Researcher: The target is the signal recognition particle 19 kDa protein from a Candidatus Bathyarchaeota archaeon, possibly just one domain of it.

Target sequence: MRKQNKIVVWPIYFDSTKARGKGRKLPKKFTVPNPKLDEICRVLDKLKLRYEVVADAAYPKMPWRRTGIIYVEKGKKPKLEVLKLIGRKLVEMRGKSGK

Starting minibinder: DEEYFMFGDEEEEIIGEIFLRLEREDRRLFRRYLRRKVYHMFNNESPRERRRFRRMLRRLMRILERGGIEALLRELRSQ

Modelled complex:
Amino acid sequence: MRKQNKIVVWPIYFDSTKARGKGRKLPKKFTVPNPKLDEICRVLDKLKLRYEVVADAAYPKMPWRRTGIIYVEKGKKPKLEVLKLIGRKLVEMRGKSGK
Amino acid sequence: DEEYFMFGDEEEEIIGEIFLRLEREDRRLFRRYLRRKVYHMFNNESPRERRRFRRMLRRLMRILERGGIEALLRELRSQ
């Protein structure tokens, strides 16, 4: 059923405003406040990773928030390494937008 | 310690897979179903509640696999 080389990525994984137990999957240095689905897609485009989007999916611990989800092809890399790559680039892109 | 704070990879993956399989207009049913179930399950870190939530999700996946989208929608509407 699930493809072996793909991972589910929720935007909340990268949300600096959430505690680890509330959805954040990474240390705060890899996160930004209120990450948006389109920002993560732009990151994935820059990283040249293939992905699929379900824009109106809701995260299970906050089902009232339609954050969307992304299926990302991770290839041979471990899931955590791919998440860190995305988070690092997301932080970099937020800094460049200045604001 | 970072792994312990992740909300079950299996739960998140099942939910994502179901959203991927549903058409846009049907995702509202699934969001509503999750909201109802999650409201009663999530204010604790009890292993019992987490196992119950995981079993519920696995049941939904079995319904989808055996009876397809229509069977899943029927289940979502009945709850």

What is the site like?

Modeller: The target offers strand residues such as Val8 and Tyr71, loops carrying Trp10, Lys25 and the Asp56 to Arg66 stretch, and a helix bearing Lys79. All structures and outcomes here are computed predictions of the interface, not measurements. The starting binder has no reliable placement.

Researcher: What do Glu17→Leu and Leu20→Val do in the binder's first helix?

Modeller: They give a better predicted binder, now the current lead. Leu17 settles against the target's Val8 and Tyr71, and Val20 against Tyr71. Replacing a charge plausibly suits this hydrophobic patch, though neither mutation is isolated.

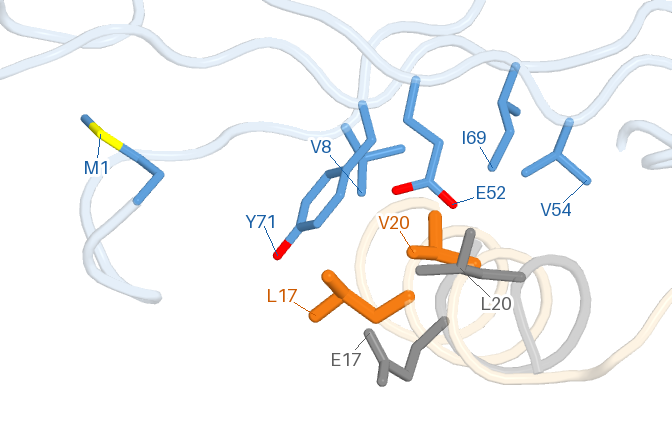
Glu17→Leu and Leu20→Val near the target's Val8 and Tyr71, with old side chains gray, new ones orange and target residues blue. In every panel, a dashed line is a polar contact in that particular model; some don't hold up in repeat predictions, and the text doesn't count them.

Researcher: And Glu3→Pro with Phe7→Met, in the binder's opening loop?

Modeller: Predicted binding is about the same, so the current lead stays. Neither original residue holds a lasting contact. Met7 reaches the target's Lys61, without evident benefit.

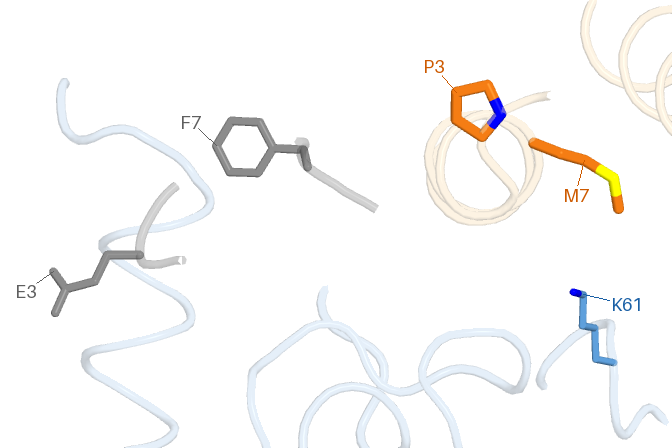
Glu3→Pro and Phe7→Met with the target's Lys61, the old binder overlaid on the new pose.

Researcher: What about Glu12→Val in the first helix, with Arg24→Tyr and Arg27→Tyr in the second?

Modeller: That variant is a poorer predicted binder, with no dependable pose. Glu12 hydrogen-bonds to the target's Trp10, Tyr13 and Tyr59 and pairs with Lys25, while Arg27 pairs with Asp56, which Arg24 only grazes. Neutral replacements cannot keep those salt bridges, a likely cost.

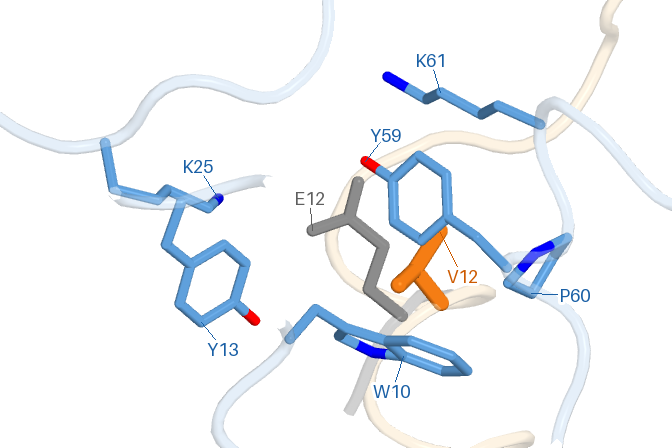
Glu12→Val beside the target's Trp10, Tyr13, Lys25 and Tyr59.

Researcher: Phe7→Met with Phe19→Met and Val20→Leu, both in the first helix?

Modeller: Again a poorer predicted binder, and its placement is uncertain. In the current lead, Phe19 rests on the target's Ala57 and Val20 on Tyr71. This combination cannot tell us which change matters.

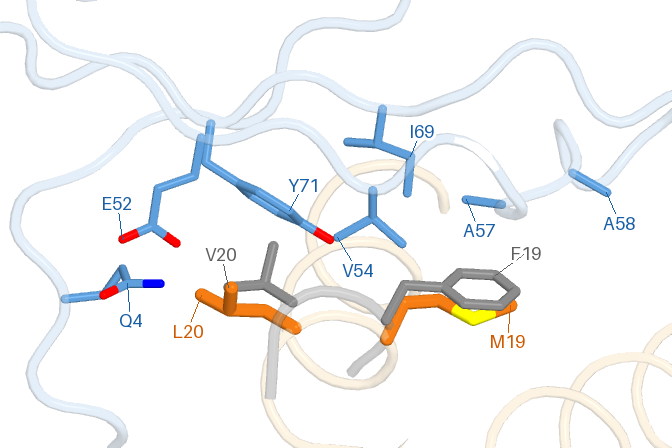
Phe19→Met and Val20→Leu near the target's Ala57 and Tyr71.

Researcher: How about the loop mutations Glu3→Pro and Glu23→Ser, plus Arg35→Ile in the second helix?

Modeller: The result is a poorer predicted binder that fails to dock convincingly. Only Arg35 has a regular contact to lose, with the target's Pro63, so the contacts explain little.

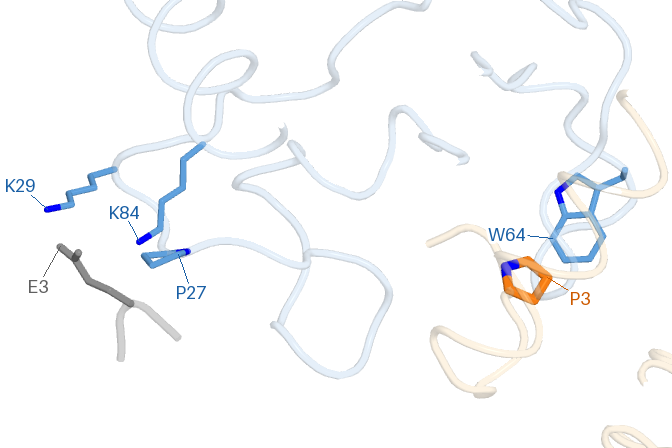
Glu3→Pro with the target's Pro27 and Lys29, the variant overlaid on the earlier pose.

Researcher: Phe7→Met, Gly16→Ala in the first helix and Leu29→Val in the second?

Modeller: Together they make a poorer predicted binder, lacking a settled pose. Phe7 and Leu29 have no regular partners, but Gly16 skims the target's Val8, Trp10 and Ile69. Even a methyl group might disturb that approach.

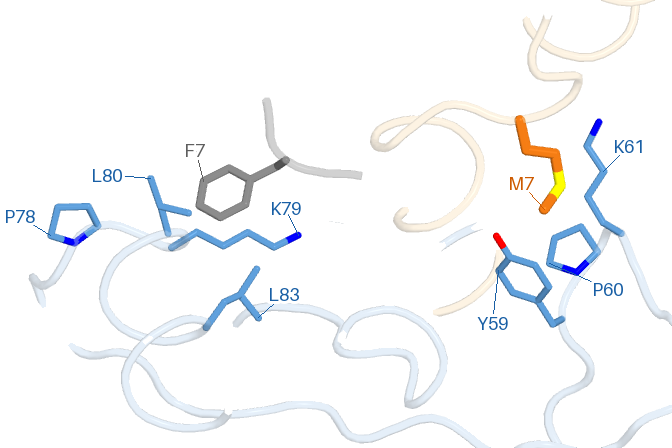
Phe7→Met with the target's Lys61 and Lys79, the variant overlaid on the earlier pose.

Researcher: And Phe7→Met with Gly16→Thr?

Modeller: It too is a poorer predicted binder with no reliable placement. Since Met7 is tolerated alongside Pro3, I suspect threonine, whose branched side chain needs room that glycine does not.

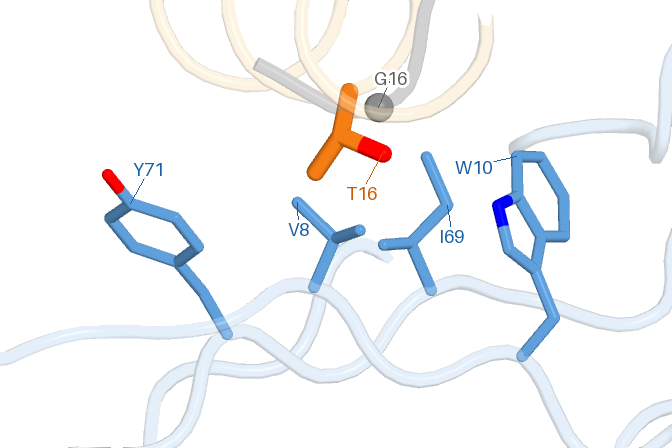
Gly16→Thr facing the target's Val8, Trp10, Ile69 and Tyr71.

Researcher: What happens with Gly16→Phe and Arg27→Leu?

Modeller: We get a poorer predicted binder, and the pose becomes doubtful. A ring may crowd the space by the target's Trp10, and leucine cannot reproduce Arg27's salt bridge with Asp56. Either could be responsible.

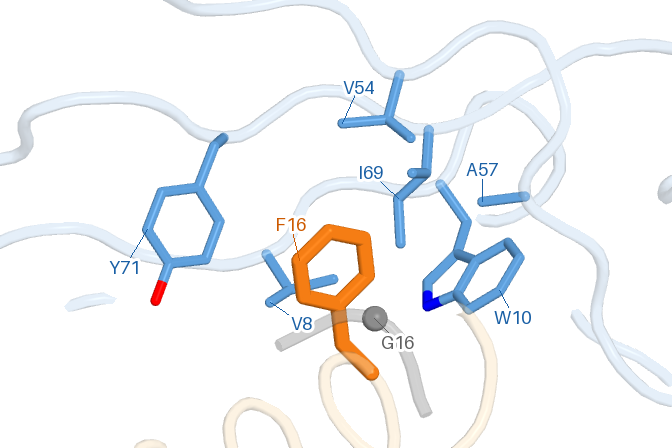
Gly16→Phe among the target's Val8, Trp10, Ile69 and Tyr71.

Researcher: Glu12→Asp with Arg35→Trp?

Modeller: Predicted binding is essentially unchanged, and the current lead stands. The pose shifts, but Asp12 keeps the bonds to the target's Tyr13, Tyr59 and Lys25, while Trp35 still touches Pro63. A shorter acid seems able to serve here.

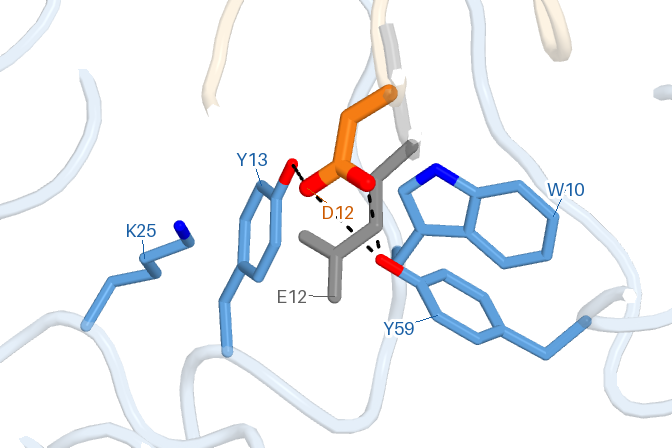
Glu12→Asp with the target's Trp10, Tyr13, Lys25 and Tyr59.

Researcher: What about just Phe7→Met and Phe19→Met?

Modeller: This pair is a poorer predicted binder, without a trustworthy pose, so Leu20 is not needed for the earlier loss. Flexible methionine may replace Phe19's flat ring badly against the target's Ala57.

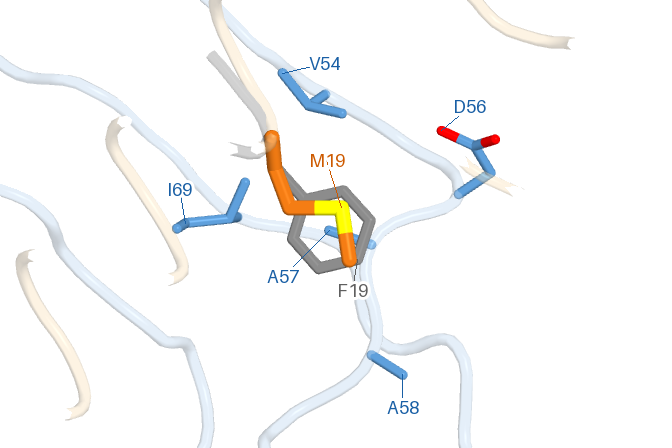
Phe19→Met near the target's Ala57 and Ala58.

Researcher: Gly8→Ser in the opening loop, with Ile15→Ala and Val20→Leu in the first helix?

Modeller: That is a far better predicted binder, and becomes the current lead. Where Gly8 brushes the target's Lys25, Ser8 hydrogen-bonds to Lys79. Ala15 keeps Ile15's contact with Pro60 but leaves Trp10, and Leu20 adds a backbone hydrogen bond to its packing against Tyr71. The binder's Asp9 gains a salt bridge with Lys61, while Leu17 leaves Val8 and Tyr71. Smaller Ala15 may let the helix reseat, but the credit is shared.

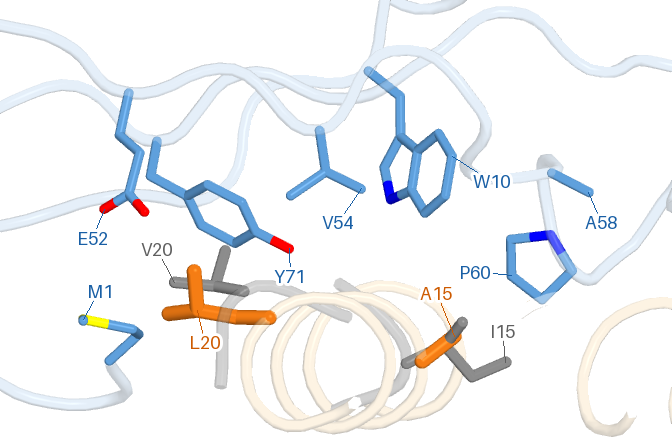
Ile15→Ala and Val20→Leu with the target's Trp10, Pro60 and Tyr71.

Researcher: Phe5→Val and Met6→Asp in the opening loop, with Arg21→Met in the first helix?

Modeller: A better predicted binder results and takes over as the current lead. Phe5's packing against the target's Leu26 and Pro27 goes, and no new residue makes a lasting contact, so the gain looks indirect. The binder's Ser8 switches to a backbone hydrogen bond with Lys25, and Asp9 moves from Lys61 to Lys79.

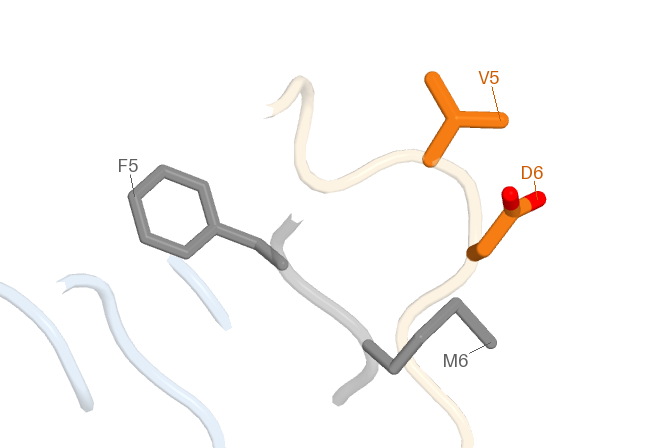
Phe5→Val and Met6→Asp, the old binder overlaid on the new pose, with no target residue close enough to draw.

Researcher: Glu3→Pro, Arg35→Ile and, in the binder's fourth helix, Ile69→Thr?

Modeller: This one is a far poorer predicted binder. Pro3 and Thr69 engage nothing, while Ile35 adds the target's Trp64 to Pro63. The binder's Arg31 trades its hydrogen bond with Asp56's backbone for Pro63 and Trp64, and Ser8 loses Lys25. That rearrangement may outweigh the added packing.

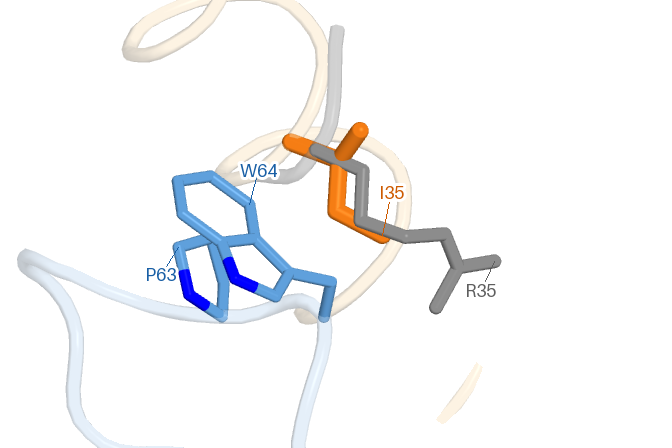
Arg35→Ile against the target's Pro63 and Trp64.

Researcher: And Gly16→Ala with Arg35→Ile?

Modeller: They yield a poorer predicted binder. Ala16 keeps glycine's backbone hydrogen bond to the target's Tyr71 and adds packing there and at Val8, and Ile35 again reaches Trp64. However, the binder's Phe7 and Ser8 release Lys25, suggesting that local gains unsettle the loop.

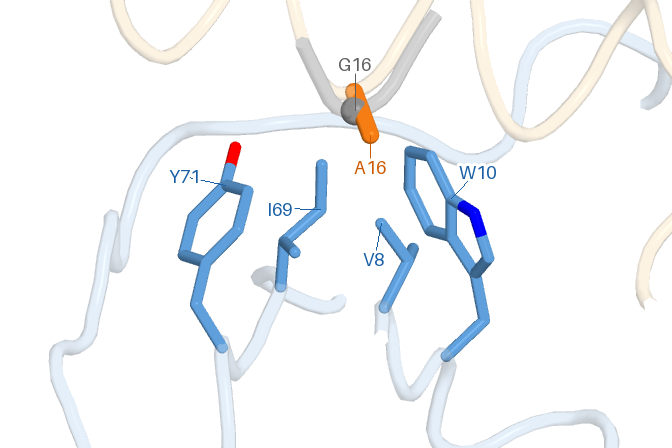
Gly16→Ala with the target's Val8, Trp10, Ile69 and Tyr71.

Researcher: Glu3→Pro, Phe7→Met and Gly16→Ala?

Modeller: The variant is a poorer predicted binder. Pro3 gains a backbone hydrogen bond with the target's Arg20, and Ala16 packs as before. But Phe7 in the current lead lies against Lys25, Lys79 and Leu83, whereas Met7 just grazes Lys25, so the ring probably matters in this pose. The binder's Ser8 and Glu12 also lose backbone hydrogen bonds.

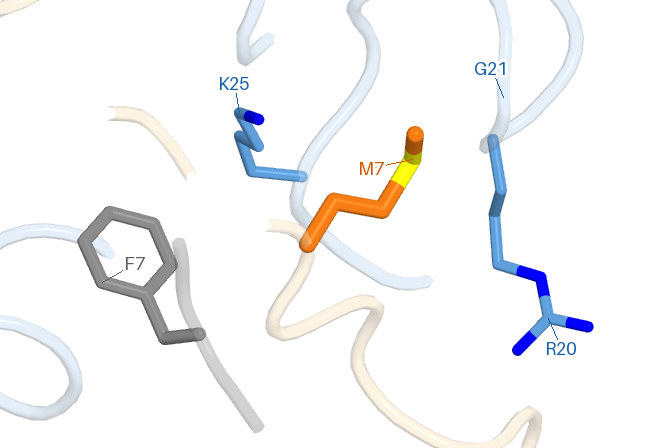
Phe7→Met near the target's Arg20, Gly21 and Lys25, the old binder overlaid on the new pose.

Researcher: Glu3→Pro with Phe19→Met?

Modeller: It is a far poorer predicted binder, with no credible pose. Phe19 now nestles against the target's Trp10, Ala57 and Ala58. Several other Pro3 variants still dock, which points toward the missing ring.

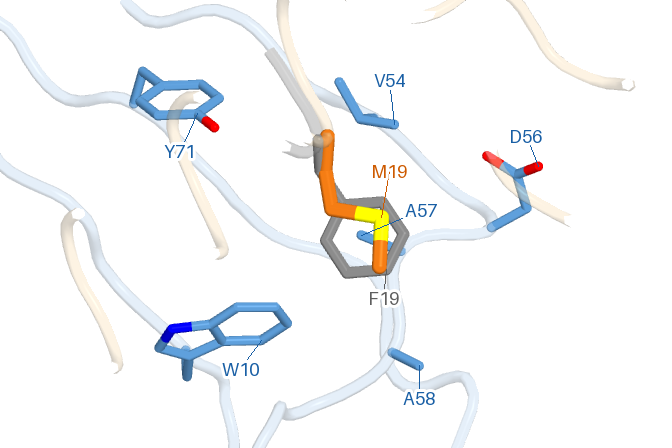
Phe19→Met beside the target's Trp10, Ala57 and Ala58.

Researcher: What of Glu3→Pro with Glu13→Met and Gly16→Ala in the first helix?

Modeller: Those make a far poorer predicted binder. Met13 swaps a salt bridge with the target's Lys79 for contact with Val8, Pro3 brushes Pro27, and Ala16 again meets Val8 and Tyr71. Ser8 and Glu12 lose the same backbone bonds, and the missing charge pair plausibly deepens the loss.

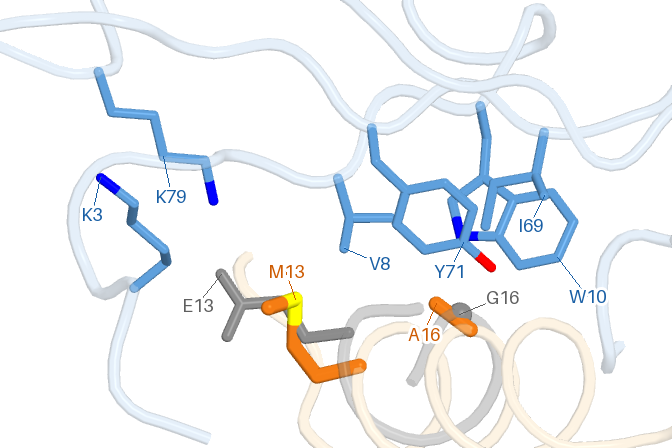
Glu13→Met and Gly16→Ala with the target's Val8, Tyr71 and Lys79.

Researcher: Glu12→Asp, Phe19→Met and, in the third helix, Leu57→Ile?

Modeller: Here too we have a far poorer predicted binder, whose placement is unresolved. Leu57 has no regular target partner and Asp12 is tolerated in an earlier design, so I suspect Met19, though a shorter reach to the target's Lys25 and Tyr59 could contribute.

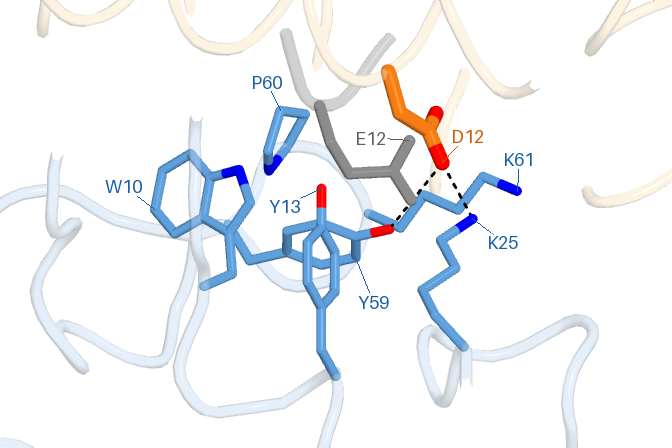
Glu12→Asp near the target's Trp10, Tyr13, Lys25 and Tyr59.

Researcher: Phe19→Ile, with Arg31→Glu and Leu34→Ile in the second helix?

Modeller: The outcome is a far poorer predicted binder that finds no convincing pose. Glu31 might suit the target's nearby Arg66, but it would repel Asp56, Arg31's salt-bridge partner. The isoleucines also remove Phe19's ring and reshape Leu34's fit against Pro60 and Pro63, so the causes are inseparable.

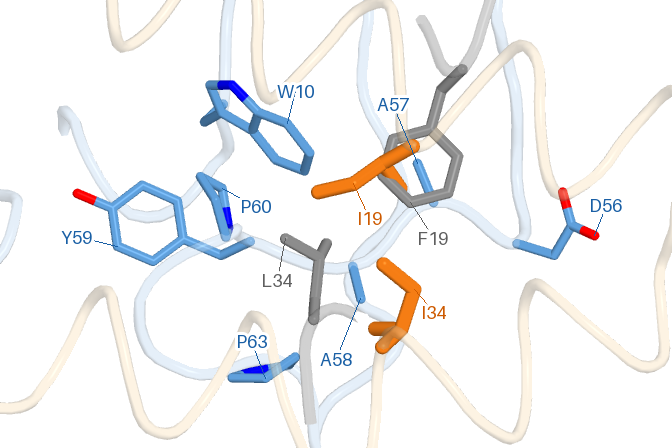
Phe19→Ile and Leu34→Ile near the target's Trp10, Ala57, Pro60 and Pro63, the variant overlaid on the earlier pose.

Researcher: Which design comes out best overall?

Modeller: The one carrying Phe5→Val, Met6→Asp, Gly8→Ser, Ile15→Ala, Glu17→Leu and Arg21→Met, with Leu20 restored. It is a far better predicted binder than the start, and its interface is modelled with confidence.

Final sequence: DEEYVDFSDEEEEIAGLIFLMLEREDRRLFRRYLRRKVYHMFNNESPRERRRFRRMLRRLMRILERGGIEALLRELRSQ

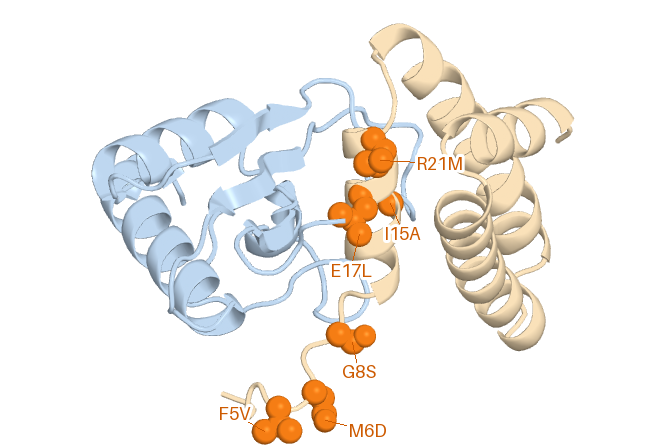
The final complex, target pale blue and binder pale orange, with side chains that differ from the start as orange spheres.

Researcher: So what does this target want?

Modeller: The predictions favor a first helix with small residues at 15 and 16, by the target's Pro60 and Tyr71, aromatic Phe19 against Trp10, Ala57 and Ala58, and Leu20 on Tyr71. They favor acids at binder positions 9, 12 and 13 facing Lys25 and Lys79, with Phe7 and Ser8 holding the loop alongside. On the second helix, Arg27 and Arg31 answer the target's Asp56, while Leu34, Arg35 and Val38 cover the Pro63 region.

Although these mutations come in groups, the predictions argue against enlarging Gly16, replacing Phe19's ring, or trading salt bridges and backbone hydrogen bonds for extra hydrophobic contact.